Interviewer: How does a nanobody hold a surface where greasy side chains lie beside charged ones? Oily groups favor burial, while charges need water or a partner. That is the problem at this site on an NADH:ubiquinone oxidoreductase 30kDa subunit domain-containing protein from a Candidatus Bathyarchaeota archaeon.

The target sequence is: MKPMAGKTSLEEAVEKLKAGIGAENVLEVKYQPPRNVFVLVKTEKLKDAVSYIMKNLNYQYVITITGVDLIKQNQMEVIYHLTDYSNTISLRVRIPRDNPKVPTITDIIPGATLYEREVHDMFGIVFEGHPNLVKLLLPDGWPEDLHPLRKDVTVQQIRERLEEERKKGVRGI

The starting nanobody is: QVQLQESGGGLVQPGGSLRLSCAASGSVSRIVLTGWYRQPPGKQREWVATIFGFGGKQYADSVKGRFAISRDNAKNTVYLQMNDLKPEDTAVYYCNALIIRGDSWGQGTQVTVSS

Predicted structure:
Amino acid sequence: MKPMAGKTSLEEAVEKLKAGIGAENVLEVKYQPPRNVFVLVKTEKLKDAVSYIMKNLNYQYVITITGVDLIKQNQMEVIYHLTDYSNTISLRVRIPRDNPKVPTITDIIPGATLYEREVHDMFGIVFEGHPNLVKLLLPDGWPEDLHPLRKDVTVQQIRERLEEERKKGVRGI
Amino acid sequence: QVQLQESGGGLVQPGGSLRLSCAASGSVSRIVLTGWYRQPPGKQREWVATIFGFGGKQYADSVKGRFAISRDNAKNTVYLQMNDLKPEDTAVYYCNALIIRGDSWGQGTQVTVSS
Repeated sequence: MKPMAGKTSLEEAVEKLKAGIGAENVLEVKYQPPRNVFVLVKTEKLKDAVSYIMKNLNYQYVITITGVDLIKQNQMEVIYHLTDYSNTISLRVRIPRDNPKVPTITDIIPGATLYEREVHDMFGIVFEGHPNLVKLLLPDGWPEDLHPLRKDVTVQQIRERLEEERKKGVRGI
Repeated sequence: QVQLQESGGGLVQPGGSLRLSCAASGSVSRIVLTGWYRQPPGKQREWVATIFGFGGKQYADSVKGRFAISRDNAKNTVYLQMNDLKPEDTAVYYCNALIIRGDSWGQGTQVTVSS
């Protein structure tokens, strides 16, 4: 009888993460072969999880940060894709869609600065403590409260809002 | 300013496919979104699909699953792949590029779906 195969490095990483931040704070785990795992954590444990993944698991590079509009659940999701150059842990948090806020991770991973600004542009998610949360991808003159990847924002609404802003600009010229 | 040139329209049988192209020139780096609109005979112009400068896509319910919008950044060209075409898709199709200071329209390309 041969021994059962050992755990993968990602399975070991998830077990260590659960031990490091408390297993009750890890809400879902979904492996996406060959080298990715998605891990949903309680939002209040976001920074602890990022710090643990970066410092204790040696996933020190942020590939990107993804926003998701879960309009049917009245939630937003933020996904932090952290890598050790071999594997990726995609760390997920969910927040209320109304007044969506998460702590910034820029004090842990300065390289997250531009990715958090992009998510703020597109979804209106506020990254509390971000050193410079201003528009990145949206052009000058774009309304501050218009977030084009929200599922309830239509092209017609965008056109109407931009026309309103042009009329304001014409008064000031 | 941005100039748009559409191509790819024509006559096709029901169930057929066409790919429309919208080539942009001029201040193309300032485009916030590019979209397709259509005007059926005797009807008002209606929105079909949009691709944002940052890559997001949106579709009208009437074309979801049949039409696909895409962009080739090297050619500054936006495409509308139209599959499973129906007589109701018969229209003049217009390309539109939106920038903050206004928008630009192409001259239109006729798509006719007829047996």

Designer: Every structure and binding outcome here is computed rather than measured. Numbering runs sequentially along each chain, without an antibody scheme. The site combines target loops, including Trp142 and Pro148, with a helical stretch bearing Arg159 and Arg166. Each candidate mutates the binder and is compared with the working design, the best so far.

Interviewer: Could Gly56 to Asp with Leu98 to Ile give a tighter hold?

Designer: No, a looser hold is predicted. In CDR3, Leu98 rests against the target's Arg159 and Leu162, while Gly56 in CDR2 has no lasting contact. The candidate cannot be placed reliably, so either mutation could be responsible.

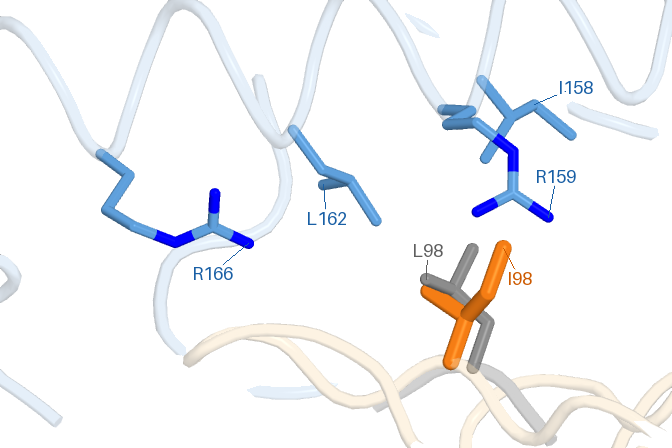
Leu98 to Ile near target Arg159 and Leu162, with the old side chain gray, the new orange and target residues blue. In every panel, a dashed line is a polar contact in that particular model; the text counts only contacts that most of the models share.

Interviewer: Would a candidate with Thr50 to Met and Phe54 to Leu beat the working design?

Designer: Probably not; it is predicted to fall short. Both sit in CDR2, Thr50 against target Val155 and Phe54 against target Met122, Pro148 and Leu149. Losing the ring or crowding Val155 might hurt, but no dependable binding arrangement emerges to show which.

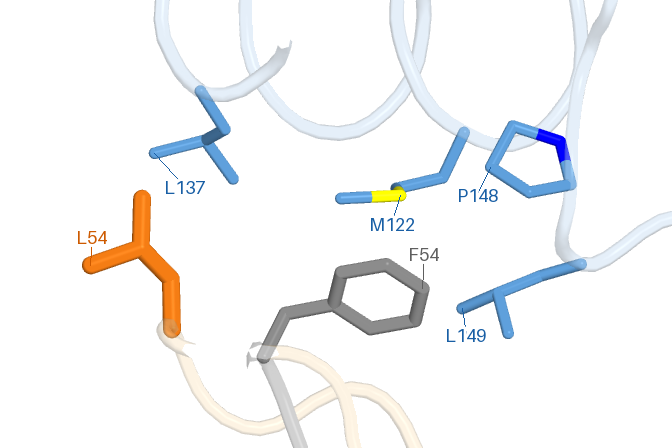
Phe54 to Leu near target Met122, Leu137, Pro148 and Leu149.

Interviewer: Does Leu98 to Met with Gly102 to Ser improve affinity?

Designer: No, predicted affinity is steady. Met98 keeps leucine's contacts and reaches target Arg166, with which Ser102 forms a backbone hydrogen bond. Binder Gln58 also meets target Val155. These additions bring no clear gain, so the starting design stays.

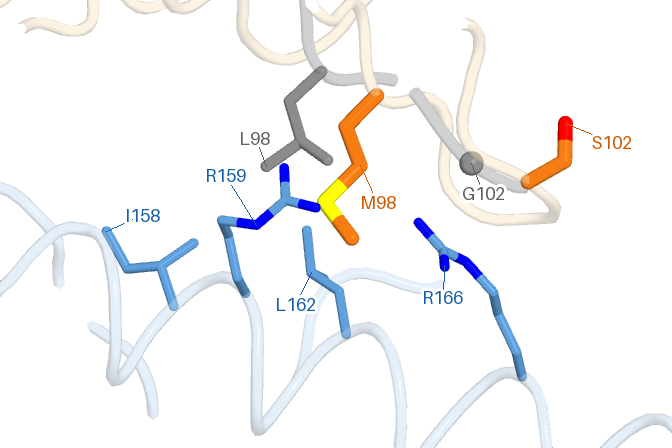
Leu98 to Met and Gly102 to Ser near target Arg159, Leu162 and Arg166.

Interviewer: If Ile99 to Leu were the only difference, would binding remain the same?

Designer: No, it is predicted to increase, and this becomes the working design. Both residues hydrogen-bond to target Arg166 through the backbone, so contacts don't explain the gain. Perhaps leucine, which branches farther from the main chain, suits the shape of CDR3.

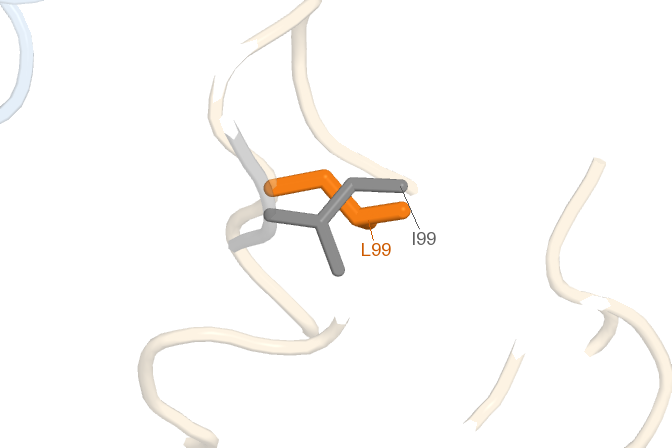
Ile99 to Leu, with no target residue close enough to draw.

Interviewer: Could Ile100 to Met with Gly102 to Ser tighten the hold?

Designer: Yes, the modelled hold is tighter, and both carry forward. Like isoleucine, Met100 nestles among the target's Pro139, Gly141, Trp142 and Leu162 and keeps a backbone hydrogen bond with Arg166. Ser102 adds its own backbone bond to that arginine, which glycine only grazes. This candidate alone cannot apportion the credit.

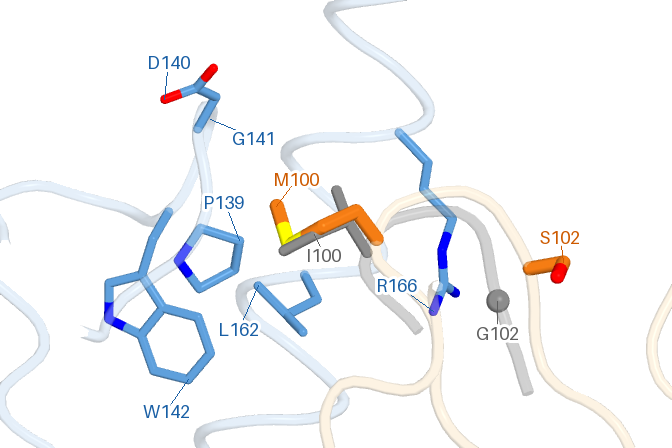
Ile100 to Met and Gly102 to Ser near target Pro139, Trp142, Leu162 and Arg166.

Interviewer: Would Val32 to Ile with Arg101 to Tyr bind better?

Designer: Probably not; the predictions are even, so neither is kept. In CDR1, Ile32 adds target Pro139 to valine's contact with Trp142, and binder Met100 reaches target Glu165. Tyr101 only skims the target, much as arginine does.

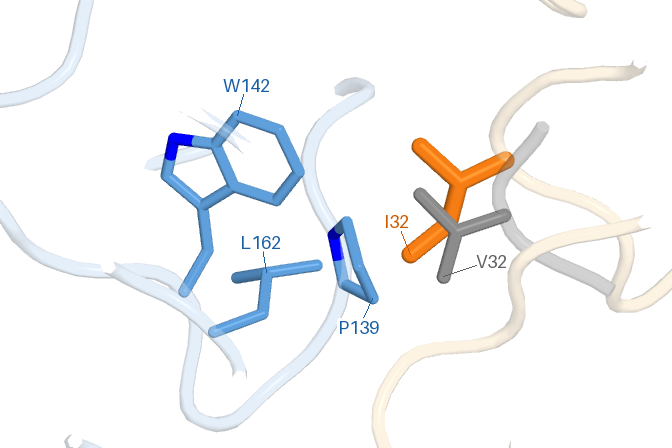
Val32 to Ile near target Pro139, Trp142 and Leu162.

Interviewer: Does changing Met100 back to Ile improve affinity?

Designer: No, computed affinity is steady, and methionine stays. The contacts are the same, so this hydrophobic patch seems to accept either. That points toward Ser102 as the source of the earlier gain, although serine brings no clear benefit when paired with Met98.

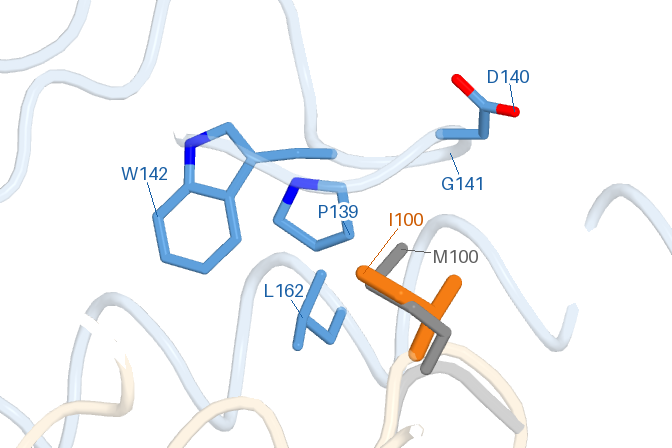
Met100 to Ile near target Pro139, Gly141, Trp142 and Leu162.

Interviewer: With only Phe54 to His and Ser102 to Phe, would binding stay the same?

Designer: No, it is expected to decrease. Phe54 now lies against target Met122, Leu137, Pro148 and Leu149, and histidine loses Pro148 and Leu149. Phe102 retains the backbone bond to target Arg166. A smaller, polar ring probably suits that oily pocket poorly, though Phe102 may contribute.

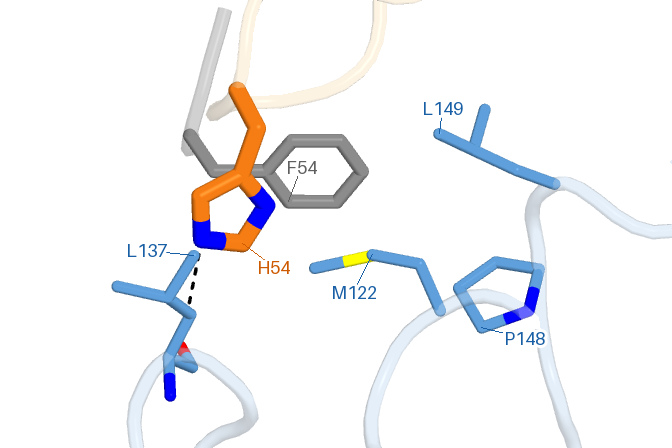
Phe54 to His near target Met122, Leu137, Pro148 and Leu149.

Interviewer: Could Asn96 to Asp give a firmer grip?

Designer: No, the predicted grip is similar, so asparagine stays. Its hydrogen bond to target Arg159 becomes a salt bridge. Binder Asp103 gains a salt bridge with target Arg166 but also sits near the like charge of target Glu163. That repulsion, and the cost of stripping water from a charge, may offset the gains.

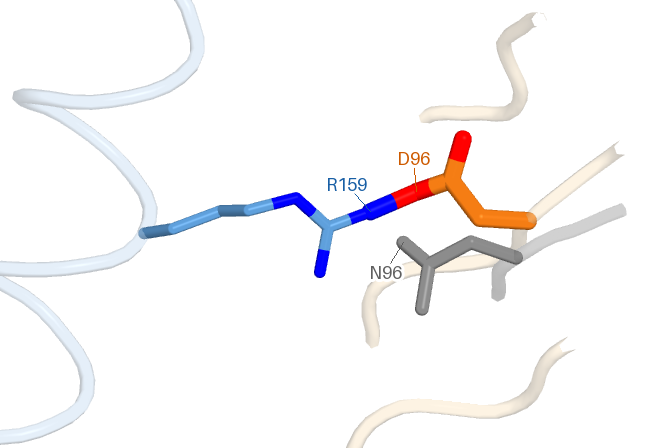
Asn96 to Asp near target Arg159.

Interviewer: Would Phe54 to Leu with Arg101 to Ile outdo the working design?

Designer: Probably not; it is predicted to fall far short, with no trustworthy placement on the target. Arg101 only brushes target Arg166, whereas Phe54 occupies the hydrophobic pocket. I suspect the lost ring, but the mutations aren't separated.

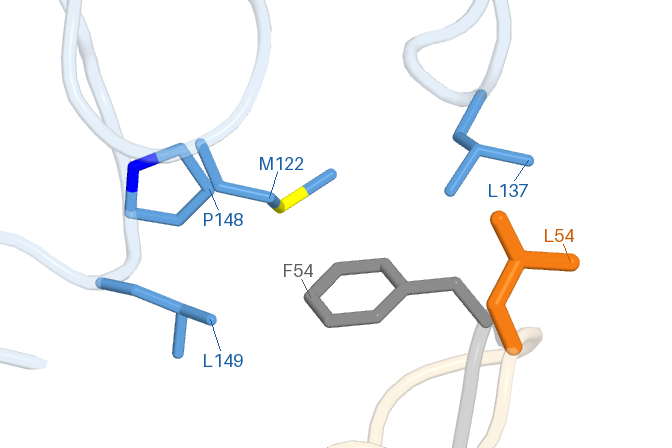
Phe54 to Leu near target Met122, Leu137, Pro148 and Leu149, overlaid on the working design's pose.

Interviewer: Is affinity improved by Leu98 to Ile with Met100 to Phe?

Designer: No, predicted affinity drops sharply, and the model finds no convincing complex. Both original residues lean on target Leu162. Branching beside the backbone at 98, or a rigid ring at 100, might disrupt that fit. Both candidates containing Ile98 lose ground, but each has a second mutation.

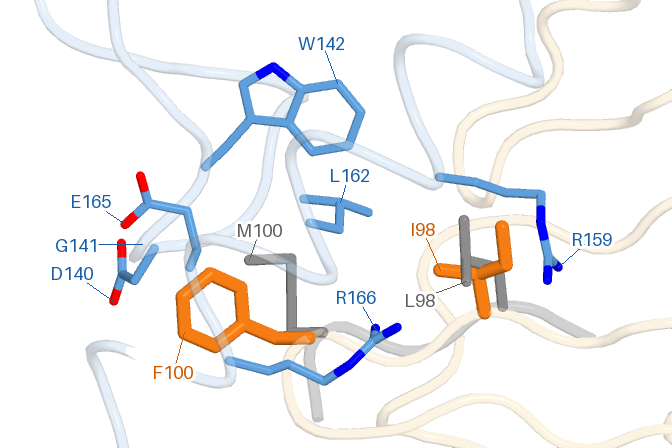
Leu98 to Ile and Met100 to Phe near target Trp142, Arg159, Leu162 and Arg166.

Interviewer: If Asn96 to Gln and Leu99 to Tyr were the only changes, would binding be unchanged?

Designer: No, the prediction is a decrease. The longer Gln96 loses the hydrogen bond to target Arg159 and hardly meets it. Tyr99 preserves the backbone bond to target Arg166. The lost bond is the visible change, but either side chain might fit poorly.

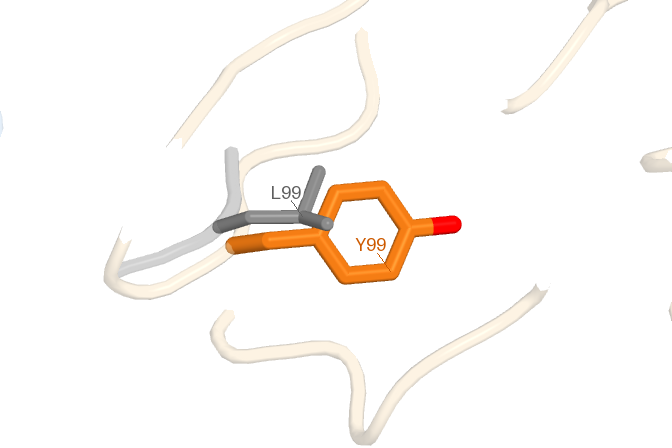
Leu99 to Tyr, with no target residue close enough to draw.

Interviewer: Could Phe52 to Asn with Phe54 to Leu strengthen the hold?

Designer: No, the modelled hold is far looser, and the binder's position becomes uncertain. Phe52 covers target Pro148 and Ile158, beside the Phe54 pocket. Removing both CDR2 rings probably sacrifices much buried hydrophobic surface.

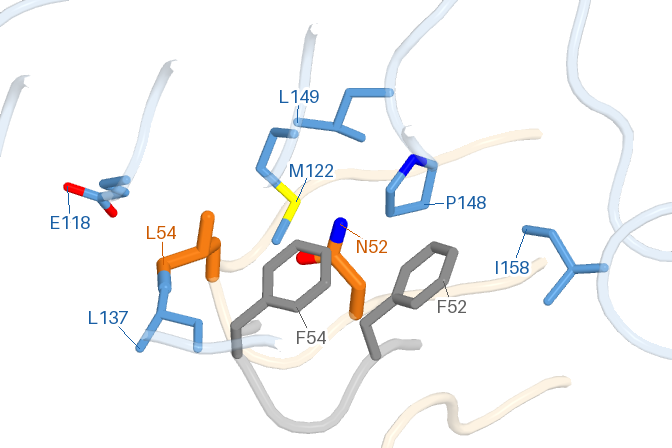
Phe52 to Asn and Phe54 to Leu near target Met122, Pro148, Leu149 and Ile158.

Interviewer: Would Phe52 to Leu with Phe54 to Ser come out ahead?

Designer: Probably not; it is expected to bind less well. Leu52 keeps target Pro148 and trades Ile158 for Leu149, while binder Leu33 picks up Ile158. Little Ser54 retains only target Met122, presumably leaving the pocket underfilled.

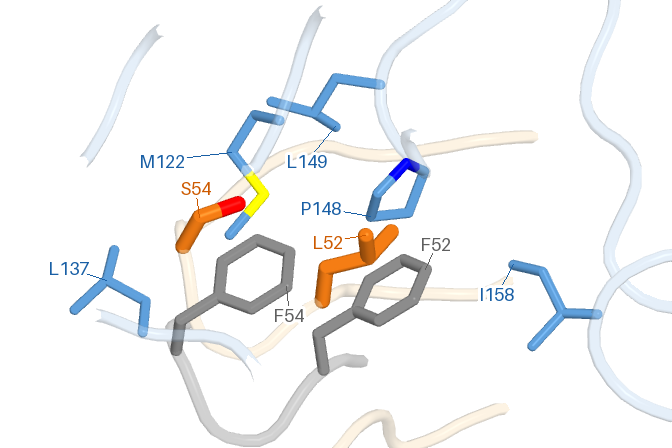
Phe52 to Leu and Phe54 to Ser near target Met122, Pro148, Leu149 and Ile158.

Interviewer: Does Gln58 to Lys with Leu99 to Met raise affinity?

Designer: Yes, predicted affinity improves, and both join the working design. In CDR2, Gln58 hydrogen-bonds to the backbone of target Pro148. Lys58 bonds to the backbone at Pro148, Arg150 and Val153, and lies along Leu149. Its positive tip suits backbone carbonyl oxygens. Met99 loses the bond to target Arg166, so lysine is the likelier contributor, though it isn't tested alone.

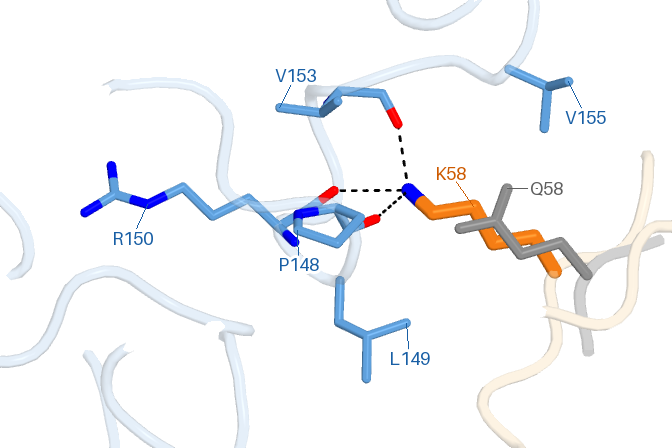
Gln58 to Lys near target Pro148, Leu149, Arg150 and Val153.

Interviewer: With just Val32 to Phe and Asp103 to Arg, would binding hold level?

Designer: No, computed binding falls steeply, with no credible docked arrangement. Val32 now fits against target Pro139 and Trp142, where a ring may be too bulky. Asp103 forms a salt bridge with target Arg159, which another arginine would repel. Either could explain the loss.

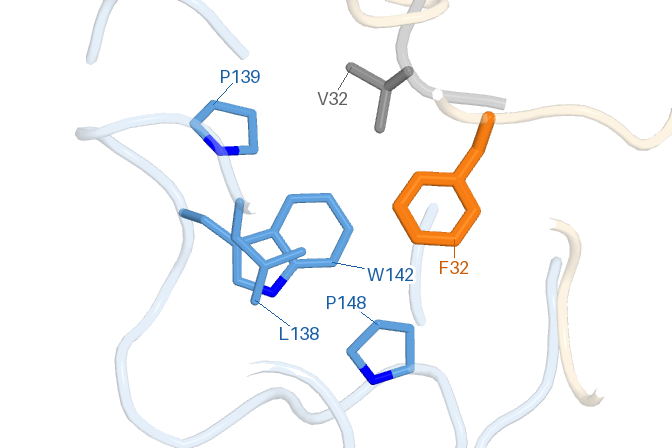
Val32 to Phe near target Leu138, Pro139, Trp142 and Pro148.

Interviewer: Could Val32 to Ile with Arg101 to Tyr tighten this newer working design's hold?

Designer: No, the predicted hold again stays similar, and neither is adopted. Ile32 meets target Pro139 and Trp142 just as valine does, while Tyr101 stays at the fringe, by target Asp140 and Arg166.

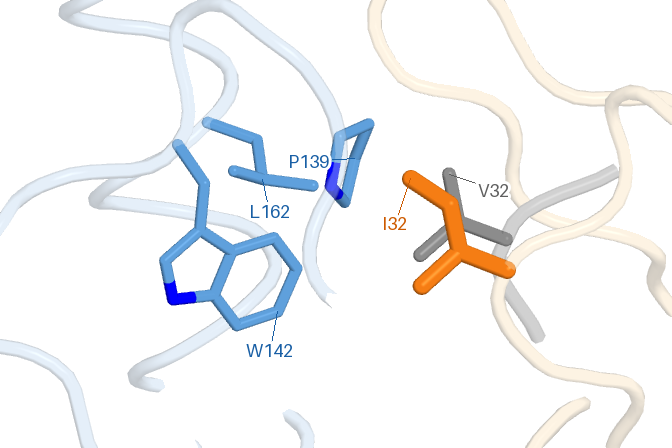
Val32 to Ile near target Pro139, Trp142 and Leu162.

Interviewer: Would Asn96 to Gly beat the working design?

Designer: Probably not; they are modelled as even, so asparagine remains. Glycine gives up the hydrogen bond to target Arg159, while binder Asp103 gains a salt bridge with target Arg166, perhaps compensating. The bond looks dispensable, so its loss alone may not explain the result with Gln96 and Tyr99.

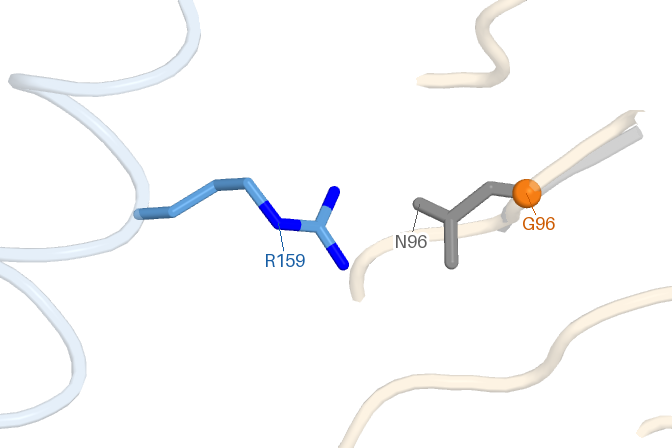
Asn96 to Gly near target Arg159.

Interviewer: Which design is best overall?

Designer: The one carrying Gln58 to Lys, Ile99 to Met, Ile100 to Met and Gly102 to Ser. It is predicted to bind far better than the start, with moderate confidence in its interface.

Its sequence is: QVQLQESGGGLVQPGGSLRLSCAASGSVSRIVLTGWYRQPPGKQREWVATIFGFGGKKYADSVKGRFAISRDNAKNTVYLQMNDLKPEDTAVYYCNALMMRSDSWGQGTQVTVSS

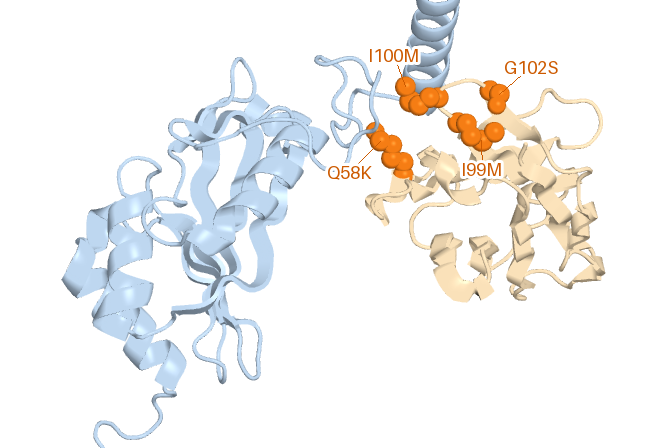
The final complex, with the target pale blue, the binder pale orange and side chains differing from the start as orange spheres.

Interviewer: What does this target want from a binder?

Designer: The predictions favor phenylalanines at binder positions 52 and 54, covering the hydrophobic surface around target Pro148 and Leu149, with Lys58 addressing the nearby backbone. Binder Trp47 and Thr50 sit against target Val155. Around the target's Trp142 and Leu162, they favor aliphatic side chains: valine or isoleucine at 32, leucine or perhaps methionine at 98, and methionine or isoleucine at 100.

On the charged side, they favor keeping binder Asp103 opposite target Arg159, and the backbone at binder 100 bonded to target Arg166. Ser102 may help, though its bond isn't prominent in the final model. Position 99 can matter in ways its contacts don't explain, while 96 accepts asparagine, aspartate or glycine.

The predictions disfavor smaller or polar replacements for Phe54, and caution against Ile98, rings at 32 or 100, and a positive charge at 103. All those warnings come from paired mutations, and the one about Phe54 has the most repeated support.